The target was a STAS domain-containing protein from a Calditrichota bacterium, and the sequence used may represent a single domain of it.

Target sequence: MEYRSEVKDGILHIHISGNIIFEETADFSRYLDSLLTEEFSAAVLNFSGVTGITSSAIGAVIDFHQKLTAKGRTMRIEGMSEKAYSVFKYFKLDQLFPIER

Starting nanobody (VHH): QVQLVESGGGLVQAGGSLRLSCAASGFTVSENFMYWYRQAPGKEREWVAAIIGGSSLTRYADSVKGRFTISRDNAKNTVYLQMNSLKPEDTAVYYCNVPILEDGFDPYEYWGQGTQVTVSA

The two are predicted to dock like this:
Amino acid sequence: MEYRSEVKDGILHIHISGNIIFEETADFSRYLDSLLTEEFSAAVLNFSGVTGITSSAIGAVIDFHQKLTAKGRTMRIEGMSEKAYSVFKYFKLDQLFPIER
Amino acid sequence: QVQLVESGGGLVQAGGSLRLSCAASGFTVSENFMYWYRQAPGKEREWVAAIIGGSSLTRYADSVKGRFTISRDNAKNTVYLQMNSLKPEDTAVYYCNVPILEDGFDPYEYWGQGTQVTVSA
């Protein structure tokens, strides 16, 4: 599992790739939390490189969204594969934040 | 082996309360999305409540908001559904459900056996 980020024009871009497994969820959560100190009004998570995701990793994304919302920031996900999008719809996450394919 | 065992169902008068339990084994409830569903006779199974793994976020169907509360006890690996202000239309078999993603994007769904809740007028 790999991730990188940059801030451009007040938008935090997070690029995630690989298979997000249970053993890596704590590191993933800490990485997302470390980004909260950056200066931005919106976050975009790019899932184009994601090949698998666990329930715990989905929970980490939801926690990040809650923390962003608490600071008046927004979040969206882009670049999801059809299968990844179907999982997020199954968990009704498209009702919490915008998801673009 | 994943198992879900519901308990706490029974007969209660309208306006009464019940607490359902879902004891889980073979996975960690705090790391997964846990759901309650119900099925009344002759009707399709419908979603009731969810508690989302990795967070404390809870979600409810409109028909139960303000009356039902989902919670979990991580030490007991157990999920609860507190049902207050029960109505005859809440009569159903209640099921605990966990969709588990281990690899890829295809969740495997596990269901308990169900527990009967009957609310008399």

The site was a largely helical surface, including target I58, I62, V87, Y90 and F91, bordered by the V50–T54 loop. Numbering ran sequentially along each chain, without an antibody scheme. All structures and effects on binding came from calculation rather than experiment. Each round modified the reference, the best design up to that point.

## Round 1: D103N

D103N in CDR3 left predicted affinity essentially unchanged. The aspartate had hydrogen-bonded to target N19, whereas the neutral asparagine found no lasting partner, suggesting that this bond contributed little. The starting design remained the reference.

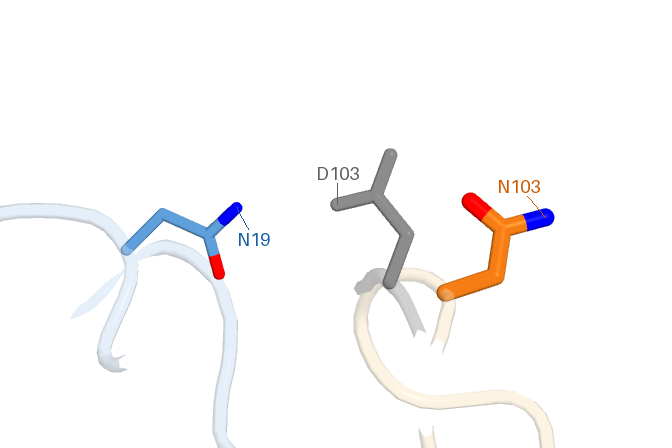
D103N near target N19, with the old side chain in gray, the new one in orange and target residues in blue. Here and below, any dashes link polar atoms that lie close in one sampled model; the text counts only contacts that most of the models share.

## Round 2: Y35F+G54K+L101Y

Y35F+G54K+L101Y was predicted to be tolerated, with no gain, and was not kept. In CDR1, F35 settled against target Y90 and F91, while K54 in CDR2 made no persistent contact. In CDR3, Y101 retained the leucine's contacts with target T54, V87 and F91 but lost I53. Binder P107 and E109 lost packing against target Y90, so gains and losses may have cancelled.

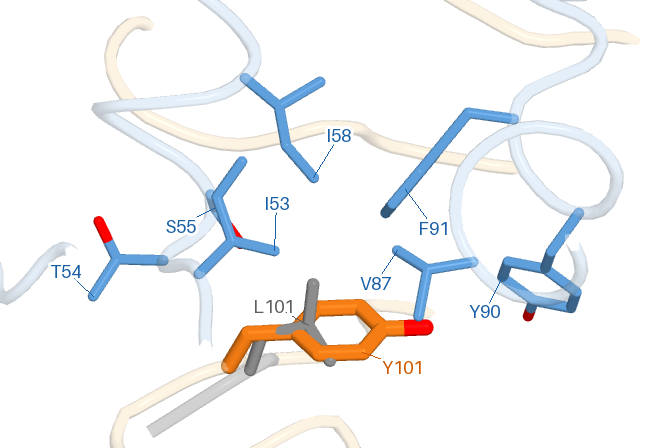
L101Y among target I53, T54, V87 and F91.

## Round 3: P99W+L101Y+E109A

Predicted affinity decreased sharply with the CDR3 combination P99W+L101Y+E109A, which was discarded. P99 had rested against target Y90 and F91, and E109 had hydrogen-bonded to Y90, but the variant could not be placed reliably. Because L101Y had been accommodated in round 2, the bulky tryptophan or the lost glutamate seemed likelier causes, although neither was tested alone.

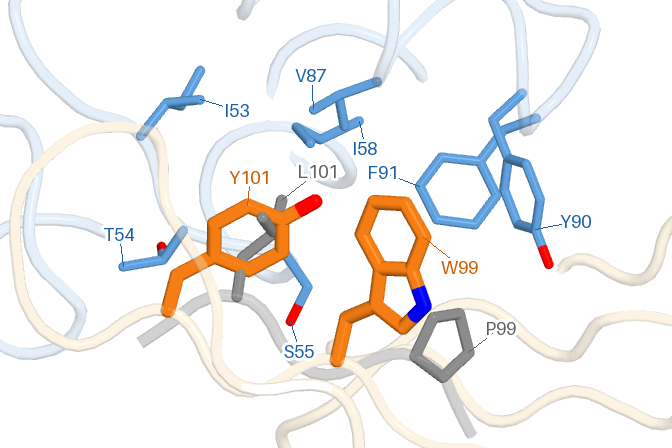
P99W and L101Y with target residues including V87, Y90 and F91.

## Round 4: I52A

I52A in CDR2 was predicted to be tolerated and did not displace the reference. Isoleucine had lain against target I62, which alanine only grazed. That hydrophobic contact apparently added little.

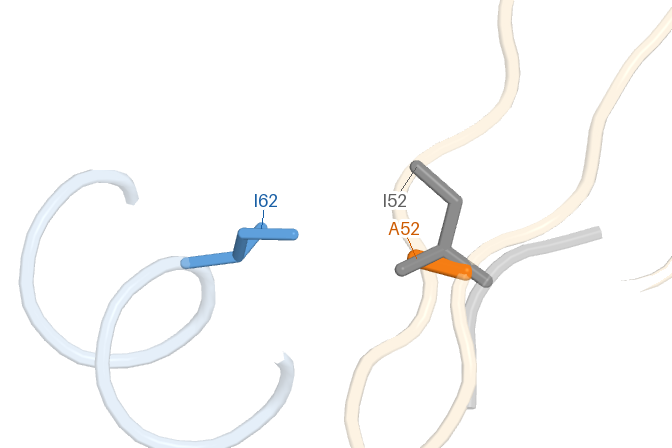
I52A beside target I62.

## Round 5: F105I

F105I in CDR3 was predicted to be damaging and was dropped. The phenylalanine had sat between the target's V50–I53 stretch and K83, A84 and V87. A smaller, branched side chain may have fitted this space poorly, but the variant's binding mode was too uncertain to tell.

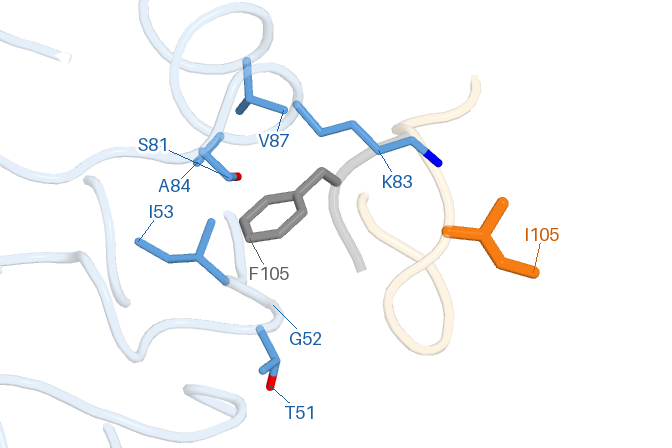
F105I laid onto the earlier design's pose, near target I53, K83, A84 and V87.

## Round 6: L101V

Predicted affinity held steady with L101V, and the reference stayed in place. The shorter valine kept target T54 and F91, lost I53 and V87, and formed backbone hydrogen bonds with target S55. These bonds may have offset the reduced hydrophobic contact.

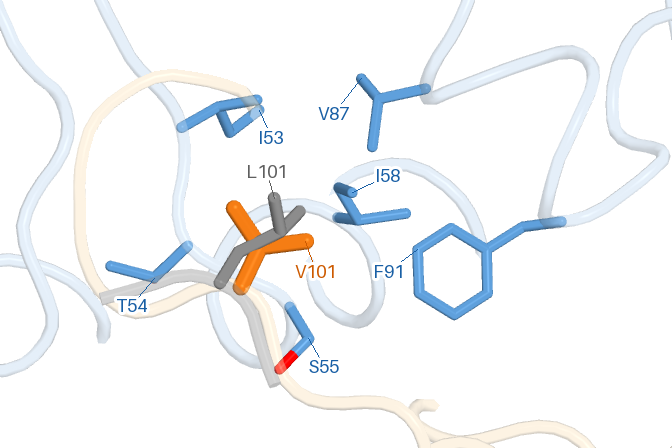
L101V with target I53, T54, S55, V87 and F91.

## Round 7: I52Y

I52Y increased predicted affinity and became the reference. Where isoleucine had contacted only target I62, tyrosine also reached L93 and L96 and hydrogen-bonded to the F91 backbone. Binder Y35 gained a bond to that backbone too, and framework W47 met target K92. The long aromatic side chain probably suited this patch by covering hydrophobic surface while offering its hydroxyl to the main chain.

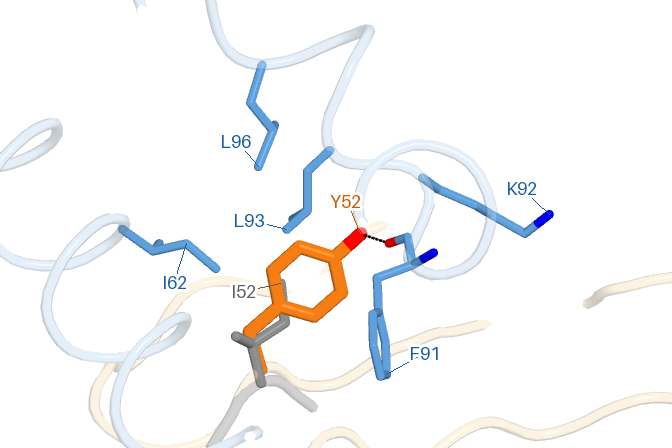
I52Y among target I62, F91, L93 and L96.

## Round 8: F105K

F105K made little difference to predicted affinity and was not adopted. Lysine held none of the phenylalanine's contacts, and binder Y35 lost its hold on target F91, while binder S55 gained target G59 and I62. The contacts did not explain why lysine was tolerated when isoleucine had not been, although the reference had since acquired Y52.

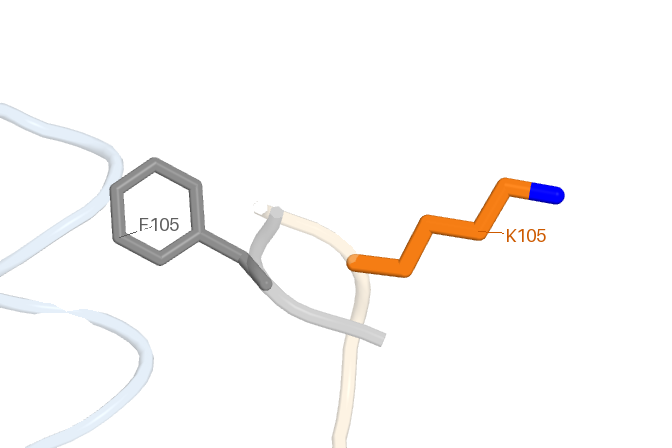
F105K with the old binder laid onto the new pose and no target residue close enough to be drawn.

## Round 9: P107Y

P107Y in CDR3 was predicted to be advantageous and was carried forward. Proline had touched only target Y90, whereas tyrosine spanned both V87 and Y90, plausibly covering more of this hydrophobic helix face. Elsewhere, binder F33 exchanged target G59 and I62 for target S55.

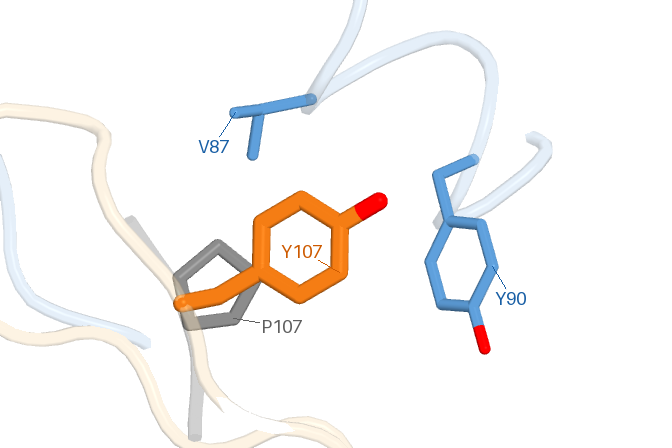
P107Y against target V87 and Y90.

## Round 10: E31Y

With E31Y in CDR1, predicted affinity stayed level, so E31 was retained. Both side chains leaned against target F22, and pairing it with an aromatic ring brought no evident benefit.

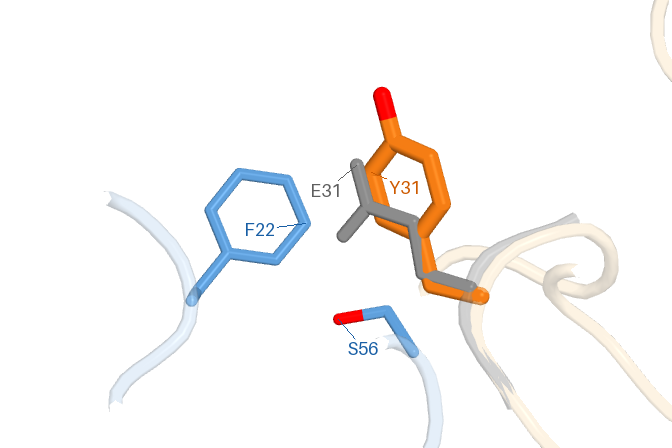
E31Y near target F22 and S56.

## Round 11: Y107F

Y107F was predicted to be neutral, and the reference kept its tyrosine. Phenylalanine preserved the contacts with target V87 and Y90, implying that the ring, rather than the hydroxyl, accounted for the gain in round 9.

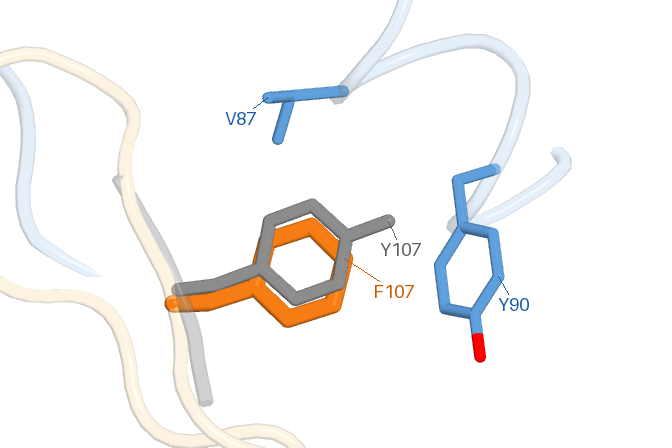
Y107F against target V87 and Y90.

## Round 12: G104A

G104A in CDR3 had no clear effect on predicted affinity and was set aside. Glycine had skimmed target T51–I53, while alanine made a backbone hydrogen bond to target K83. Neither this bond nor a new one between binder S55 and target D63 yielded a net gain.

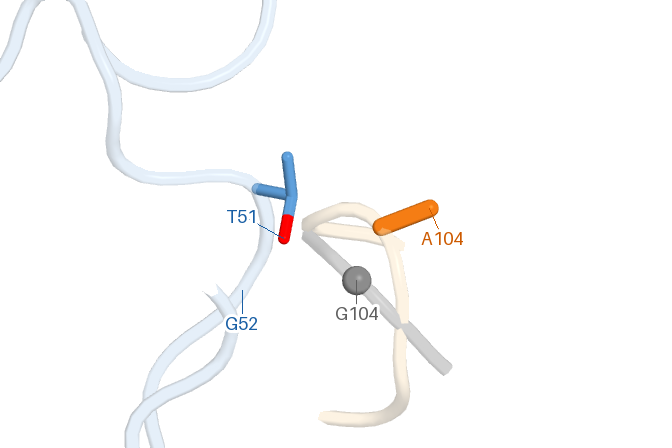
G104A beside target T51 and G52.

## Round 13: F33S

Predicted affinity increased with F33S in CDR1, which entered the reference. Phenylalanine had contacted target S55, I58, F91 and L93, of which serine kept only F91. Meanwhile, binder S55 hydrogen-bonded to target D63 and binder N97 to target Y90. Removing the ring may have eased crowding near binder Y52 and let the surrounding loops settle.

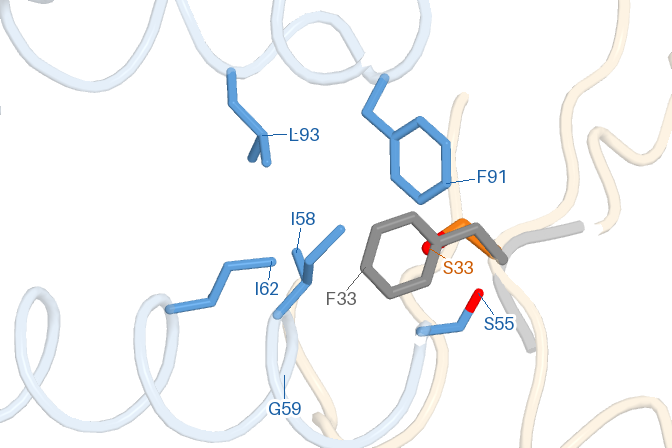
F33S with target S55, I58, F91 and L93.

## Round 14: Y35F+L57F+E109D

Y35F+L57F+E109D was predicted to be advantageous, and all three substitutions were kept. In CDR2, F57 added target L96 to the leucine's contacts with I62 and Q66. F35 stayed against target F91 but gave up the hydrogen bond to its backbone, and D109 preserved the glutamate's packing and hydrogen bond with target Y90. Wider hydrophobic coverage by F57 was a plausible cause, but no substitution was isolated.

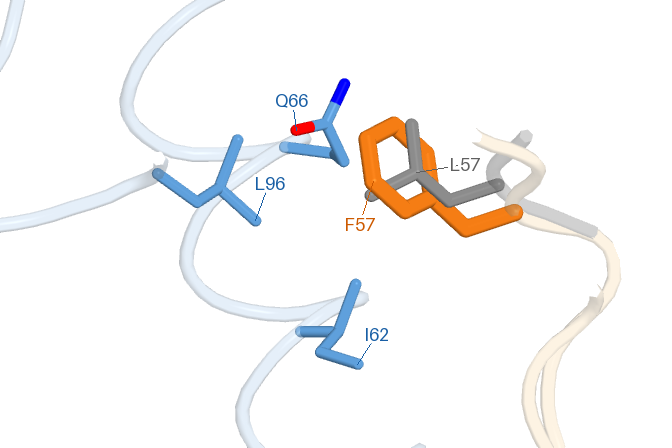
L57F beside target I62, Q66 and L96.

## Round 15: E31N

E31N was predicted to be tolerated without improving on the reference. Asparagine touched target F22 as glutamate and tyrosine had, suggesting that neither charge nor size mattered much here.

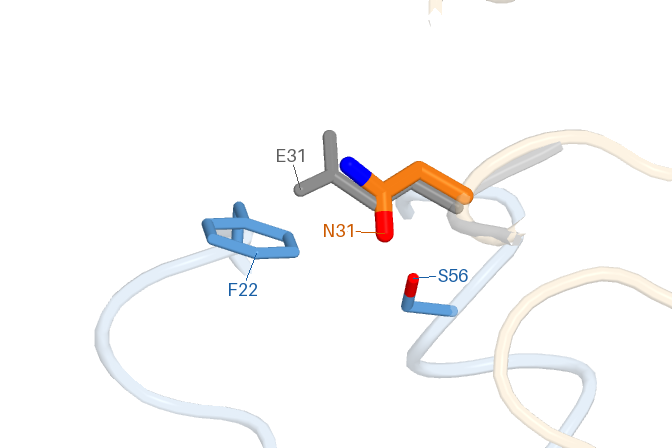
E31N near target F22 and S56.

## Round 16: S33F+F35Y+Y52I

Restoring three starting residues through S33F+F35Y+Y52I caused a large decrease in predicted affinity, and the variant was rejected. F33 regained broad contact, including target I58, I62 and L93, and Y35 again bonded to the target F91 backbone. I52, however, kept only target I62, losing F91, L93 and the tyrosine's hydrogen bond. The outcome agreed with rounds 7 and 13 but could not be apportioned among the substitutions.

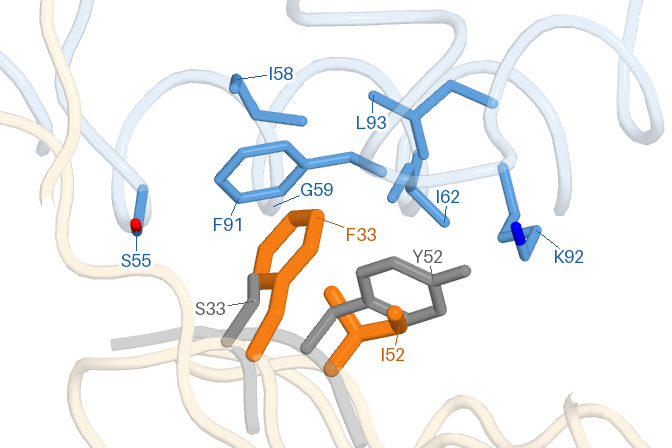
S33F and Y52I among target I58, I62, F91 and L93.

## Final design and target preferences

The best design came from round 14 and carried F33S+Y35F+I52Y+L57F+P107Y+E109D. Its predicted affinity was far higher than that of the starting nanobody, and its interface was modelled with confidence.

Final sequence: QVQLVESGGGLVQAGGSLRLSCAASGFTVSENSMFWYRQAPGKEREWVAAIYGGSSFTRYADSVKGRFTISRDNAKNTVYLQMNSLKPEDTAVYYCNVPILEDGFDYYDYWGQGTQVTVSA

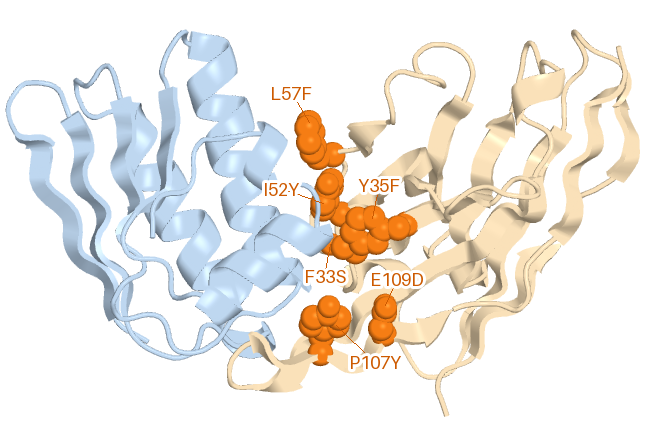
The final complex, with the target in pale blue, the binder in pale orange and side chains differing from the start as orange spheres.

The predictions favored aromatic coverage of two neighboring target patches. Around target I62, F91 and L93, they favored tyrosine at binder position 52, hydrogen-bonded to the F91 backbone, together with a small serine at 33. Binder F35 and F57, supported only in combination, extended this coverage across target F91 and L96. At target V87 and Y90, they favored an aromatic ring at binder position 107, with or without a hydroxyl.

The best design also kept binder P99 and an acidic residue at 109 against target Y90, hydrophobic L101 against target F91, and F105 beside the target's V50–I53 stretch, although lysine was tolerated at 105. Changes at binder positions 31, 103 and 104 offered no predicted gain. The predictions argued against isoleucine at 105, the combination P99W+L101Y+E109A, and a bulky phenylalanine at 33, despite its broader contact with the target.